Target, a PTS EIIA type-1 domain-containing protein from Lactobacillaceae (possibly a single domain of it): MTVIKKRVQIELPANSIYHVITNDRQMKIIIKCDDSSIYAPVAGRVIGYSKQNRTIDIITENSEVSLRMQLPAGVTEQITFYINLGERVTRGLKLADLKALSGDLSITTVNLDEHYHYEICKR

Starting binder, a nanobody (VHH): QLQLVESGGGLVQAGGSLRLSCTASGSILFMGWFRQGPGKEREFVAVIPWKGGGTYYVDSVKGRFTISRDNAKNTLYLQMNSLKSEDTAVYYCAAESVRDPDPFYWGKGTRVTVSS

The two are predicted to dock like this:
Amino acid sequence: MTVIKKRVQIELPANSIYHVITNDRQMKIIIKCDDSSIYAPVAGRVIGYSKQNRTIDIITENSEVSLRMQLPAGVTEQITFYINLGERVTRGLKLADLKALSGDLSITTVNLDEHYHYEICKR
Amino acid sequence: QLQLVESGGGLVQAGGSLRLSCTASGSILFMGWFRQGPGKEREFVAVIPWKGGGTYYVDSVKGRFTISRDNAKNTLYLQMNSLKSEDTAVYYCAAESVRDPDPFYWGKGTRVTVSS
Repeated sequence: MTVIKKRVQIELPANSIYHVITNDRQMKIIIKCDDSSIYAPVAGRVIGYSKQNRTIDIITENSEVSLRMQLPAGVTEQITFYINLGERVTRGLKLADLKALSGDLSITTVNLDEHYHYEICKR
Repeated sequence: QLQLVESGGGLVQAGGSLRLSCTASGSILFMGWFRQGPGKEREFVAVIPWKGGGTYYVDSVKGRFTISRDNAKNTLYLQMNSLKSEDTAVYYCAAESVRDPDPFYWGKGTRVTVSS
């Protein structure tokens, strides 16, 4: 019996420029964007966020893909998070505000399933 | 309502090992371990989907901690080896329920203290 493959849609800001780096188990997306607001790139659950590490971690609905968002390095301004640990998020939900951007946003996926297809789209 | 009960915490010397257990009272889609150290934010430690998929660990525990499950006992385990003082925390089990997945269910936690 054929199992229907699921597409994981990763949504980036409309005016972003990005590059993708892929190996056997990871995809990393490096994103240049001038928007100081951070939005969910996937639907899933927030499993972590940290001001100290400047990260947001989301696991997708079927728990087959996890994503780490690394917020720009070198930012000395406060991060305001609008999310709670364990919260369900939809693509495009506002997660955080930054006071200033310094460097790139990156998204790293972990535990890639060979039967999954990733689709990168822009808002 | 989904109930989660952790056990296995305690005091251990650095370099030692502990095994945590978490028993769930109902059908679950997803389980994981989280921890909150003194003066720190709660962070995920390890997650394992109940159906398919692979395990995912926070970088600081990779190679030292192993998450596993026993579906017959409805139980999640965390084997913690080569423990360090920075692993000192209250460890929490968390899960999604099949019936009501919107709330992320949390256990009450089990304390792990790693002495040097």

The site spans several target strands and their adjoining loops. It includes hydrophobic I47, I59 and L85, positively charged R45 and R88, and a polar loop from E61 to E64. At the start, binder F30, F34, F44 and W106 cover the hydrophobic residues, while binder E96 and D102 pair with the two arginines. Numbering runs sequentially along each chain and follows no antibody scheme.

All the complexes here are modeled, and every outcome is a prediction rather than a measurement. Each design mutates the reference, meaning the best binder so far, and is compared with it.

## Design 1

How do P103W and F104H together affect the starting nanobody?

Result: The pair is predicted to be strongly deleterious. Binder F104 originally rests against target R45 and G86, while binder P103 only grazes R45. The mutant cannot be placed reliably on the target, so its contacts are unknown and neither mutation can be singled out.

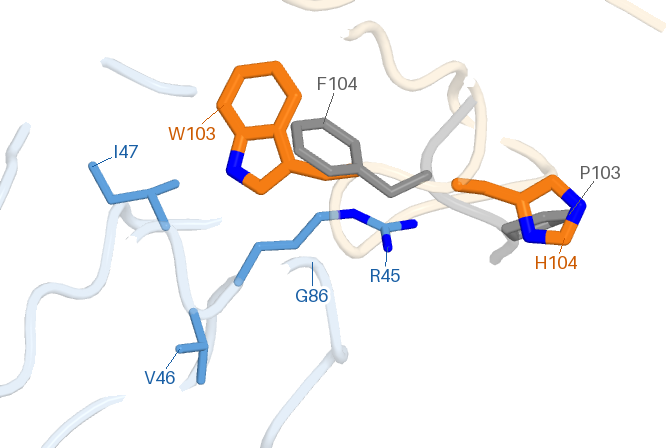
P103W and F104H are laid onto the earlier pose near target R45, I47 and G86, with old side chains gray, new ones orange and target residues blue. In every panel, a dashed line is a polar contact in that particular model; the text follows the consensus of the predictions, so the two can differ.

## Design 2

What does P49N do?

Result: This design is more likely to bind, by the model, and becomes the reference. The proline simply leans on target S63, whereas asparagine hydrogen-bonds to that residue's backbone. An amide can donate a hydrogen bond and proline cannot, which plausibly helps beside this polar loop.

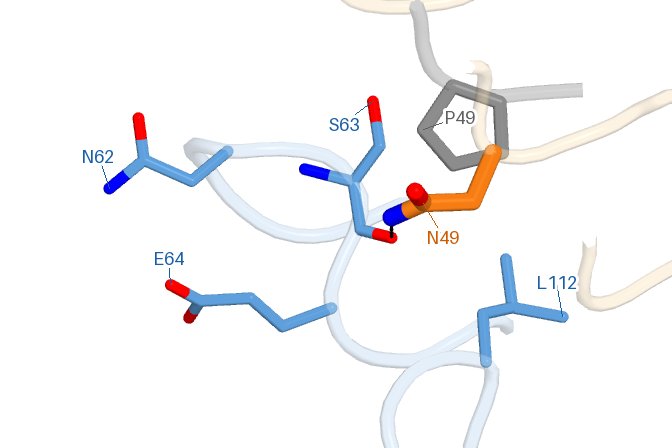
P49N is shown with target N62, S63, E64 and L112.

## Design 3

With N49 in place, what follows from G52Y?

Result: It is a predicted gain, and the new reference carries both N49 and Y52. Glycine has no lasting contact with the target, but the tyrosine lies against target L112, D113 and E114. Binder L29 also meets target N62, and binder N49 adds a hydrogen bond to target S63. Covering more surface with a large ring probably accounts for the benefit.

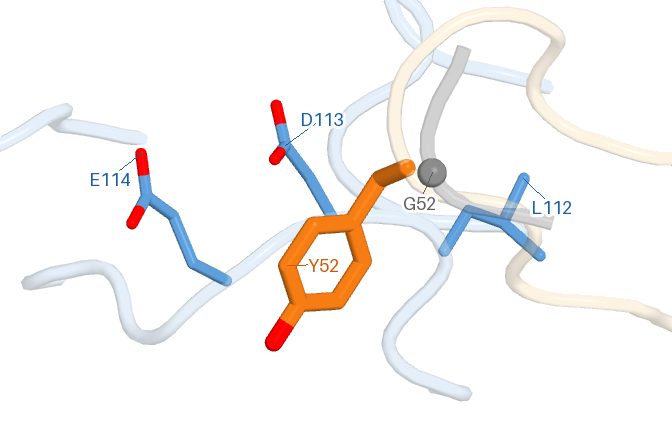
G52Y is shown with target L112, D113 and E114.

## Design 4

How does N49F, from amide to aromatic ring, fare?

Result: It is computed to be highly unfavorable. Binder N49 touches target L112 and hydrogen-bonds to target S63 and its backbone. Phenylalanine instead contacts target I59, S63 and E64. Binder L29 loses target N62, and binder K51 comes close to the like-charged target K6. Lost hydrogen bonds and charge repulsion may outweigh the new packing.

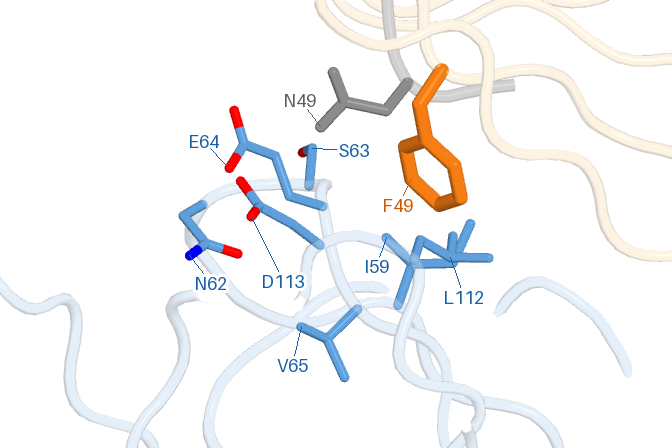
N49F appears among target I59, S63, E64 and L112.

## Design 5

What happens when N49L is combined with Y52S?

Result: The combination is predicted to diminish binding sharply. Leucine touches target E64 but cannot make the asparagine's hydrogen bonds, and serine keeps none of the tyrosine's contacts with target L112 to E114. A backbone hydrogen bond between binder G54 and target L112 also goes. Either mutation, or both, could be responsible.

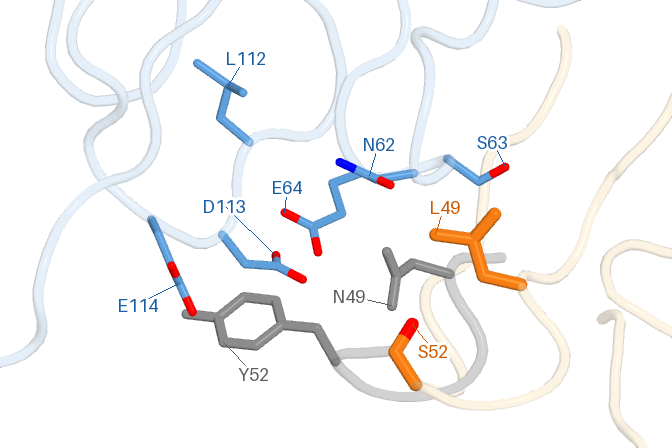
N49L and Y52S are drawn with target N62 to E64 and L112 to E114.

## Design 6

What is the effect of Y56F, which removes one hydroxyl group?

Result: The design is less likely to bind, by the model. Both rings sit against target S66 and V110, but only tyrosine hydrogen-bonds to target D57 and R68. Since the packing survives, those bonds are the likely source of the difference.

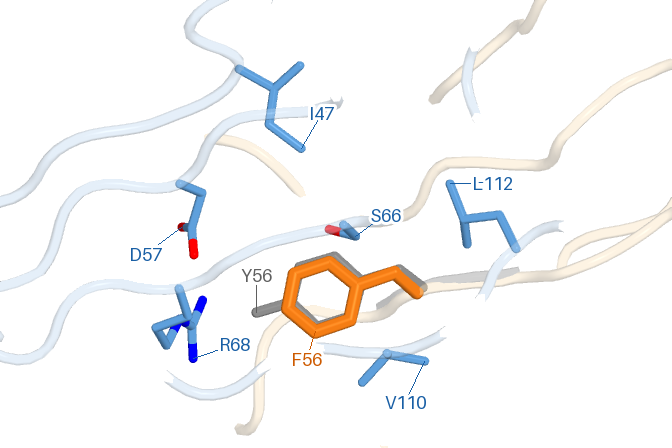
Y56F is shown with target D57, S66, R68 and V110.

## Design 7

How does the binder respond to two new charges, Y52R and F104D?

Result: A large loss is predicted. In the reference, binder Y52 covers target L112 to E114, and binder F104 lies on target R45 and G86. With both rings replaced, the model finds no dependable arrangement of the complex, so there are no new contacts to explain the loss.

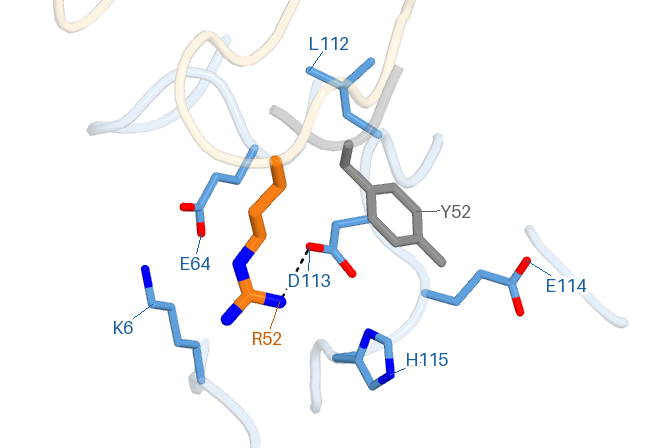
Y52R is shown with target E64 and L112 to H115.

## Design 8

What comes of pairing L29G with G54K?

Result: Together they are computed to be very unfavorable. Binder position 29 loses its contact with target N62. Binder K54 touches target L112 but lacks the backbone-to-backbone hydrogen bond that glycine makes there, and binder N49 gives up a bond to target S63. The cost cannot be divided between the two mutations.

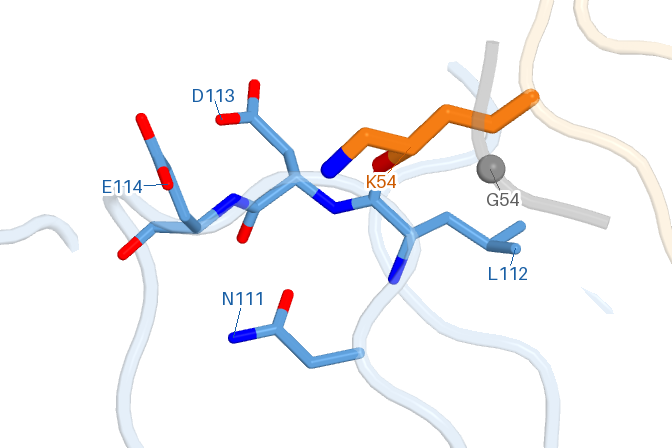
G54K is drawn beside target N111 to E114.

## Design 9

What does Y52R do on its own?

Result: It is predicted to be deleterious. Arginine contacts target D113 and forms a salt bridge with it, but leaves target L112 and E114 uncovered. Broad contact from a ring seems worth more here than one charge pair. The loss is smaller than in design 7, suggesting that F104D adds a cost there.

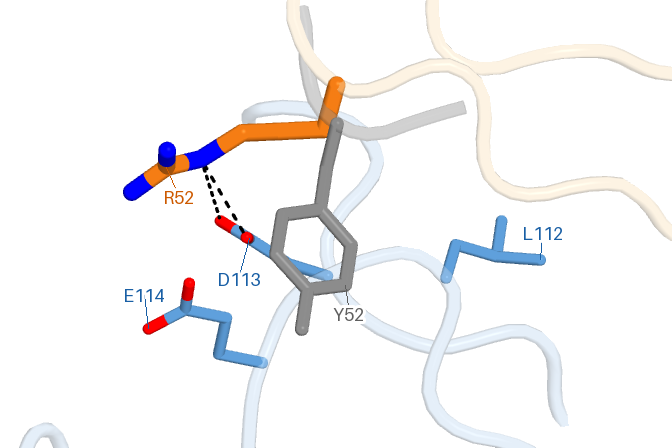
Y52R appears with target L112, D113 and E114.

## Design 10

How do two serines, Y52S and G54S, compare with the reference?

Result: By the model, this design is far less likely to bind. The mutations remove the ring that covers target L112 to E114 and the glycine whose backbone bonds to target L112. The mutant's placement is too uncertain to show which matters more.

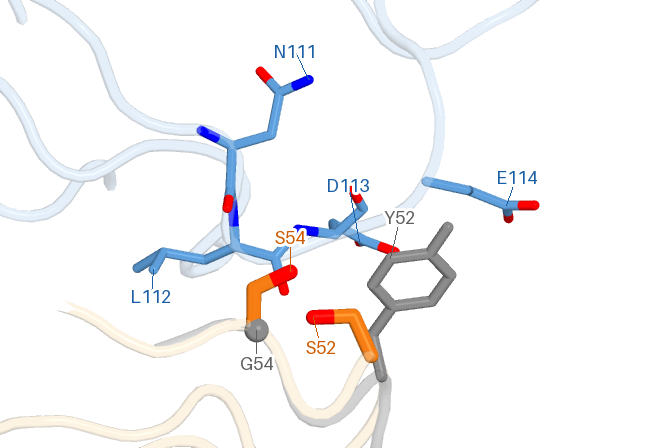
Y52S and G54S are laid onto the earlier pose beside target N111 to E114.

## Design 11

What is the outcome of N49Y?

Result: The mutation is predicted to diminish binding greatly. Tyrosine rests on target I59 and E64 without replacing the hydrogen bonds to target S63, and binder G54 loses its backbone bond to target L112. As in design 4, trading those polar contacts for bulk appears costly in this reference.

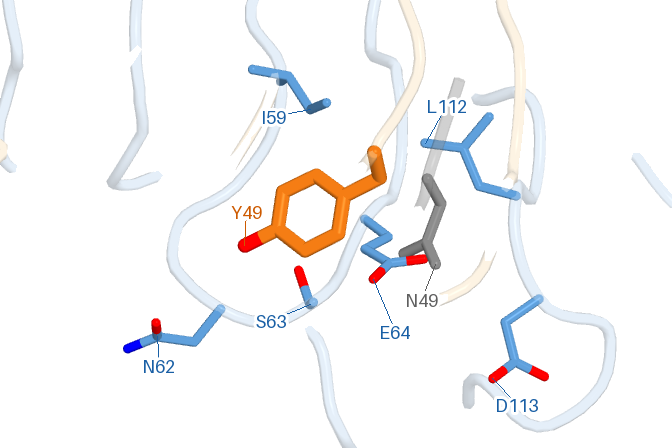
N49Y is shown with target I59, S63, E64 and L112.

## Design 12

What does a larger ring, F30W, change?

Result: It is predicted to be about neutral, and F30 stays. Either ring contacts target I47, I59 and S63. Tryptophan reaches no new partner, and a few contacts elsewhere lapse, including binder V47 with target I47. The extra bulk seems tolerated but unrewarded.

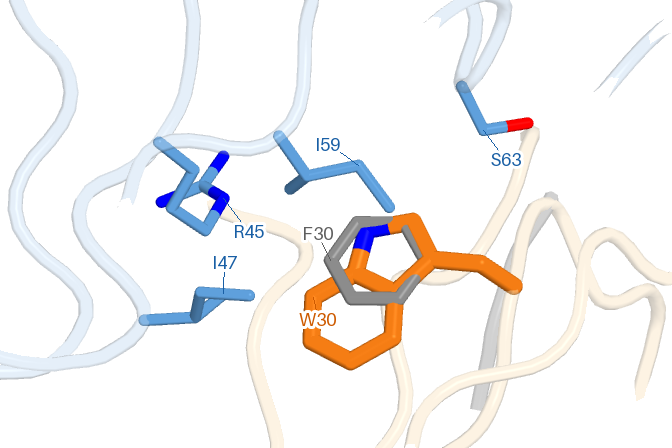
F30W is drawn with target R45, I47, I59 and S63.

## Design 13

How do L29R and N49F behave together?

Result: The pair is predicted to boost binding, and the reference now carries R29, F49 and Y52. Where leucine touches target N62, arginine hydrogen-bonds to the backbone of target T60 and S63. Binder F49 gives up the asparagine's bonds and settles against target I59, E64 and V65. Binder K51 and Y52 gain backbone hydrogen bonds to target E64, although binder G54 loses its bond to target L112.

Only L29R separates this design from design 4. Arginine may take over the bonding to the target loop, freeing position 49 to contribute packing. A mutation's value can depend on its neighbors.

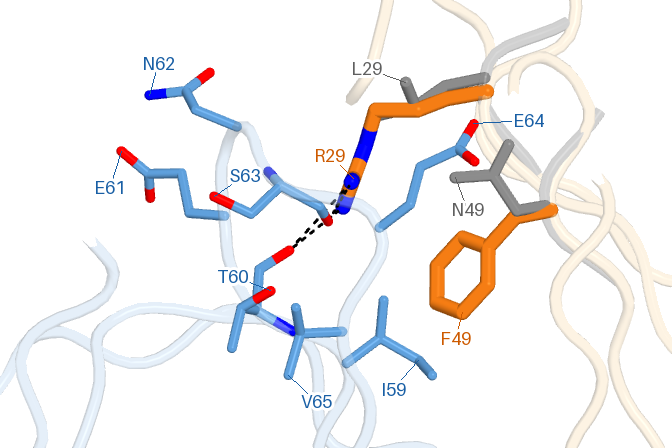
L29R and N49F are shown along target I59 to V65.

## Design 14

With R29 present, how does F49H fare?

Result: It is computed to be strongly unfavorable. Histidine contacts target S63 and L112 in place of I59, E64 and V65. Binder R29 loses its bonds to the target backbone, and binder K51 its bond to target E64. The smaller, more polar ring apparently fails to support the arrangement that R29 and F49 share.

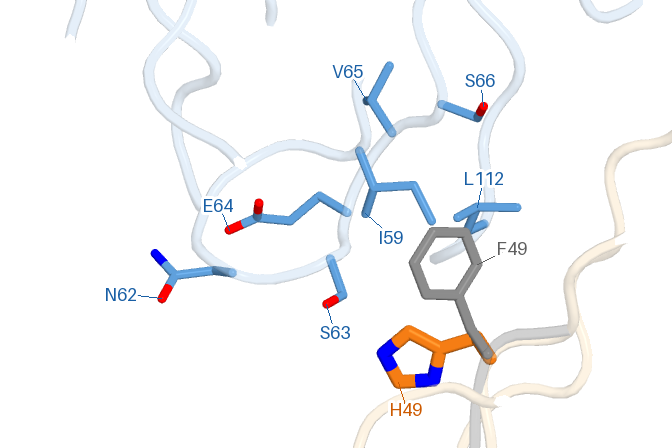
F49H appears with target I59, S63, E64, V65 and L112.

## Design 15

What follows from K51N?

Result: The model predicts a large loss. Binder K51 makes a backbone hydrogen bond to target E64, which asparagine scarcely reaches. Binder Y52 also loses its bond to E64, and binder F49 parts from target V65. The side chain may influence how the whole binder loop sits, though the contacts do not show how.

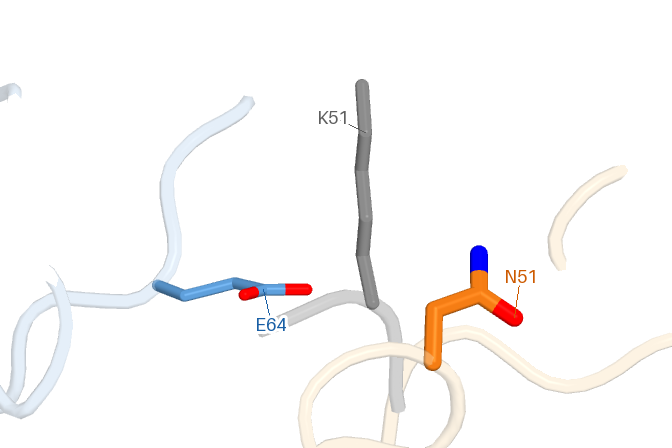
K51N is shown beside target E64.

## Design 16

What happens with F30S?

Result: This mutation is predicted to be severely deleterious. Binder F30 covers target I47 and I59, and with serine no trustworthy complex emerges. Since tryptophan is tolerated in design 12, these isoleucines probably need a large hydrophobic partner.

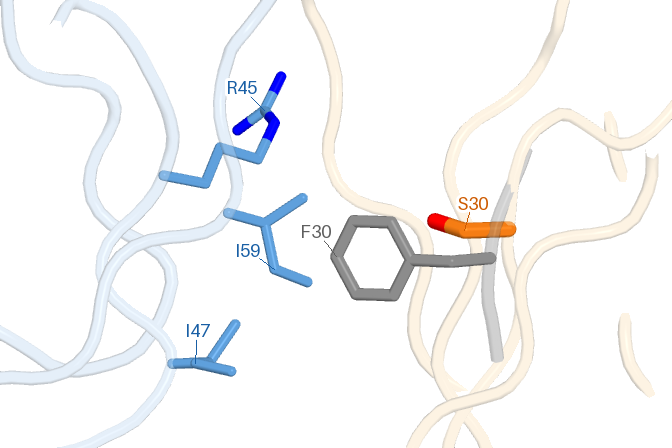
F30S is drawn with target R45, I47 and I59.

## Design 17

How does Y52T compare with the reference?

Result: Binding is less likely, by the model. In this reference, the tyrosine lies against target E64, H115 and Y116 and makes a backbone hydrogen bond to E64. Threonine touches and bonds to E64 but misses the other two, and binder K51 loses its own bond to E64. Again, the ring's reach seems to matter.

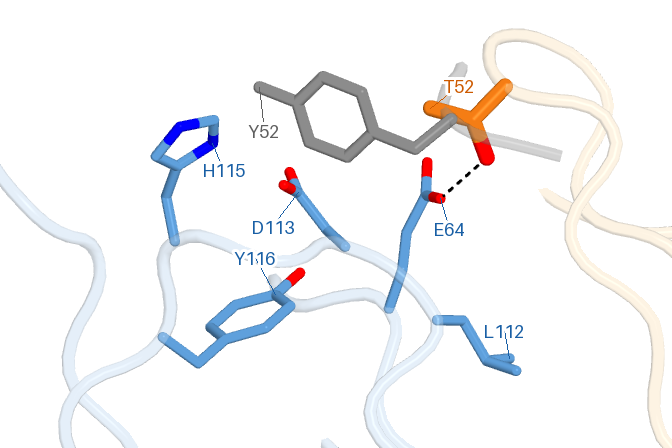
Y52T is shown with target E64, H115 and Y116.

## Design 18

What is the effect of F30K together with D102Y?

Result: The pair is computed to be highly unfavorable. One mutation puts a charge where binder F30 meets target I47 and I59, and the other removes the carboxylate that bridges to target R45 and R88. Both are plausible costs, but the mutant's position is unresolved and neither is tested alone.

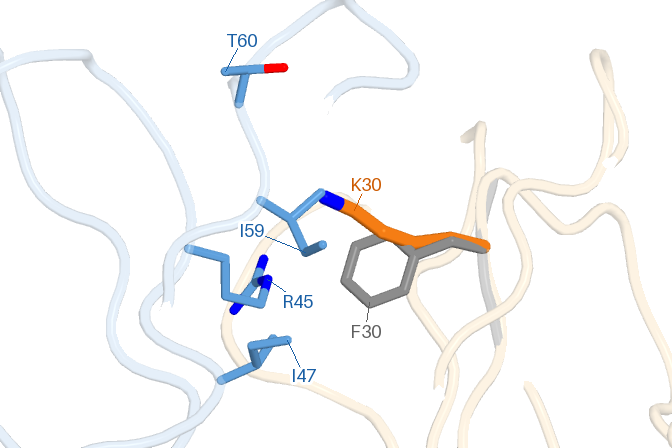
F30K is laid onto the earlier pose near target R45, I47, I59 and T60.

## The best design and what the target favors

Design 13 is the best overall. It differs from the start by L29R, P49F and G52Y, is predicted to be far more likely to bind, and has a confidently modeled interface.

Its sequence: QLQLVESGGGLVQAGGSLRLSCTASGSIRFMGWFRQGPGKEREFVAVIFWKYGGTYYVDSVKGRFTISRDNAKNTLYLQMNSLKSEDTAVYYCAAESVRDPDPFYWGKGTRVTVSS

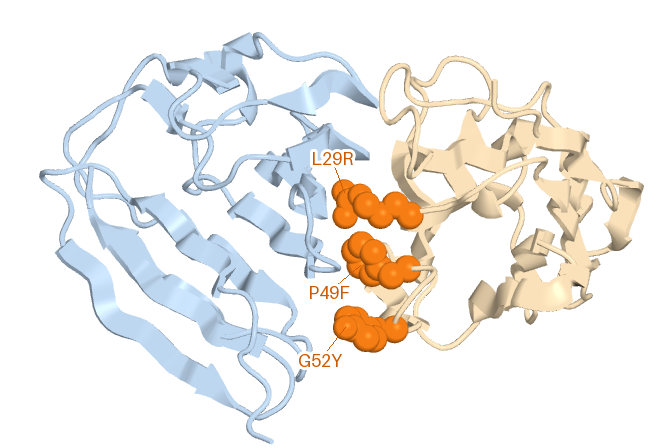
The whole final complex is shown with the target pale blue, the binder pale orange and the side chains that differ from the start as orange spheres.

The predictions favor a large aromatic residue at binder position 30, over target I47 and I59. Binder F34, F44, V47 and W106 extend that hydrophobic contact across target I47 and L85, though they are never varied. Acidic binder E96 and D102 pair with target R45, D102 also with R88, and binder F104 lies alongside. Evidence for these three comes only from contacts and, for D102 and F104, double mutations.

Along target I59 to V65, the model favors binder R29 and F49 together, one bonding to the backbone and the other packing, with binder K51 retained beside target E64. With leucine at 29, asparagine is the best residue tried at 49. Tyrosine is preferred at binder position 52, apparently for its broad ring, and at 56 for its hydroxyl's bonds to target D57 and R68.

The predictions argue against serine at binder position 30, phenylalanine or tyrosine at 49 without R29, histidine at 49 even with it, asparagine at 51, arginine or threonine at 52, and removing the hydroxyl at 56.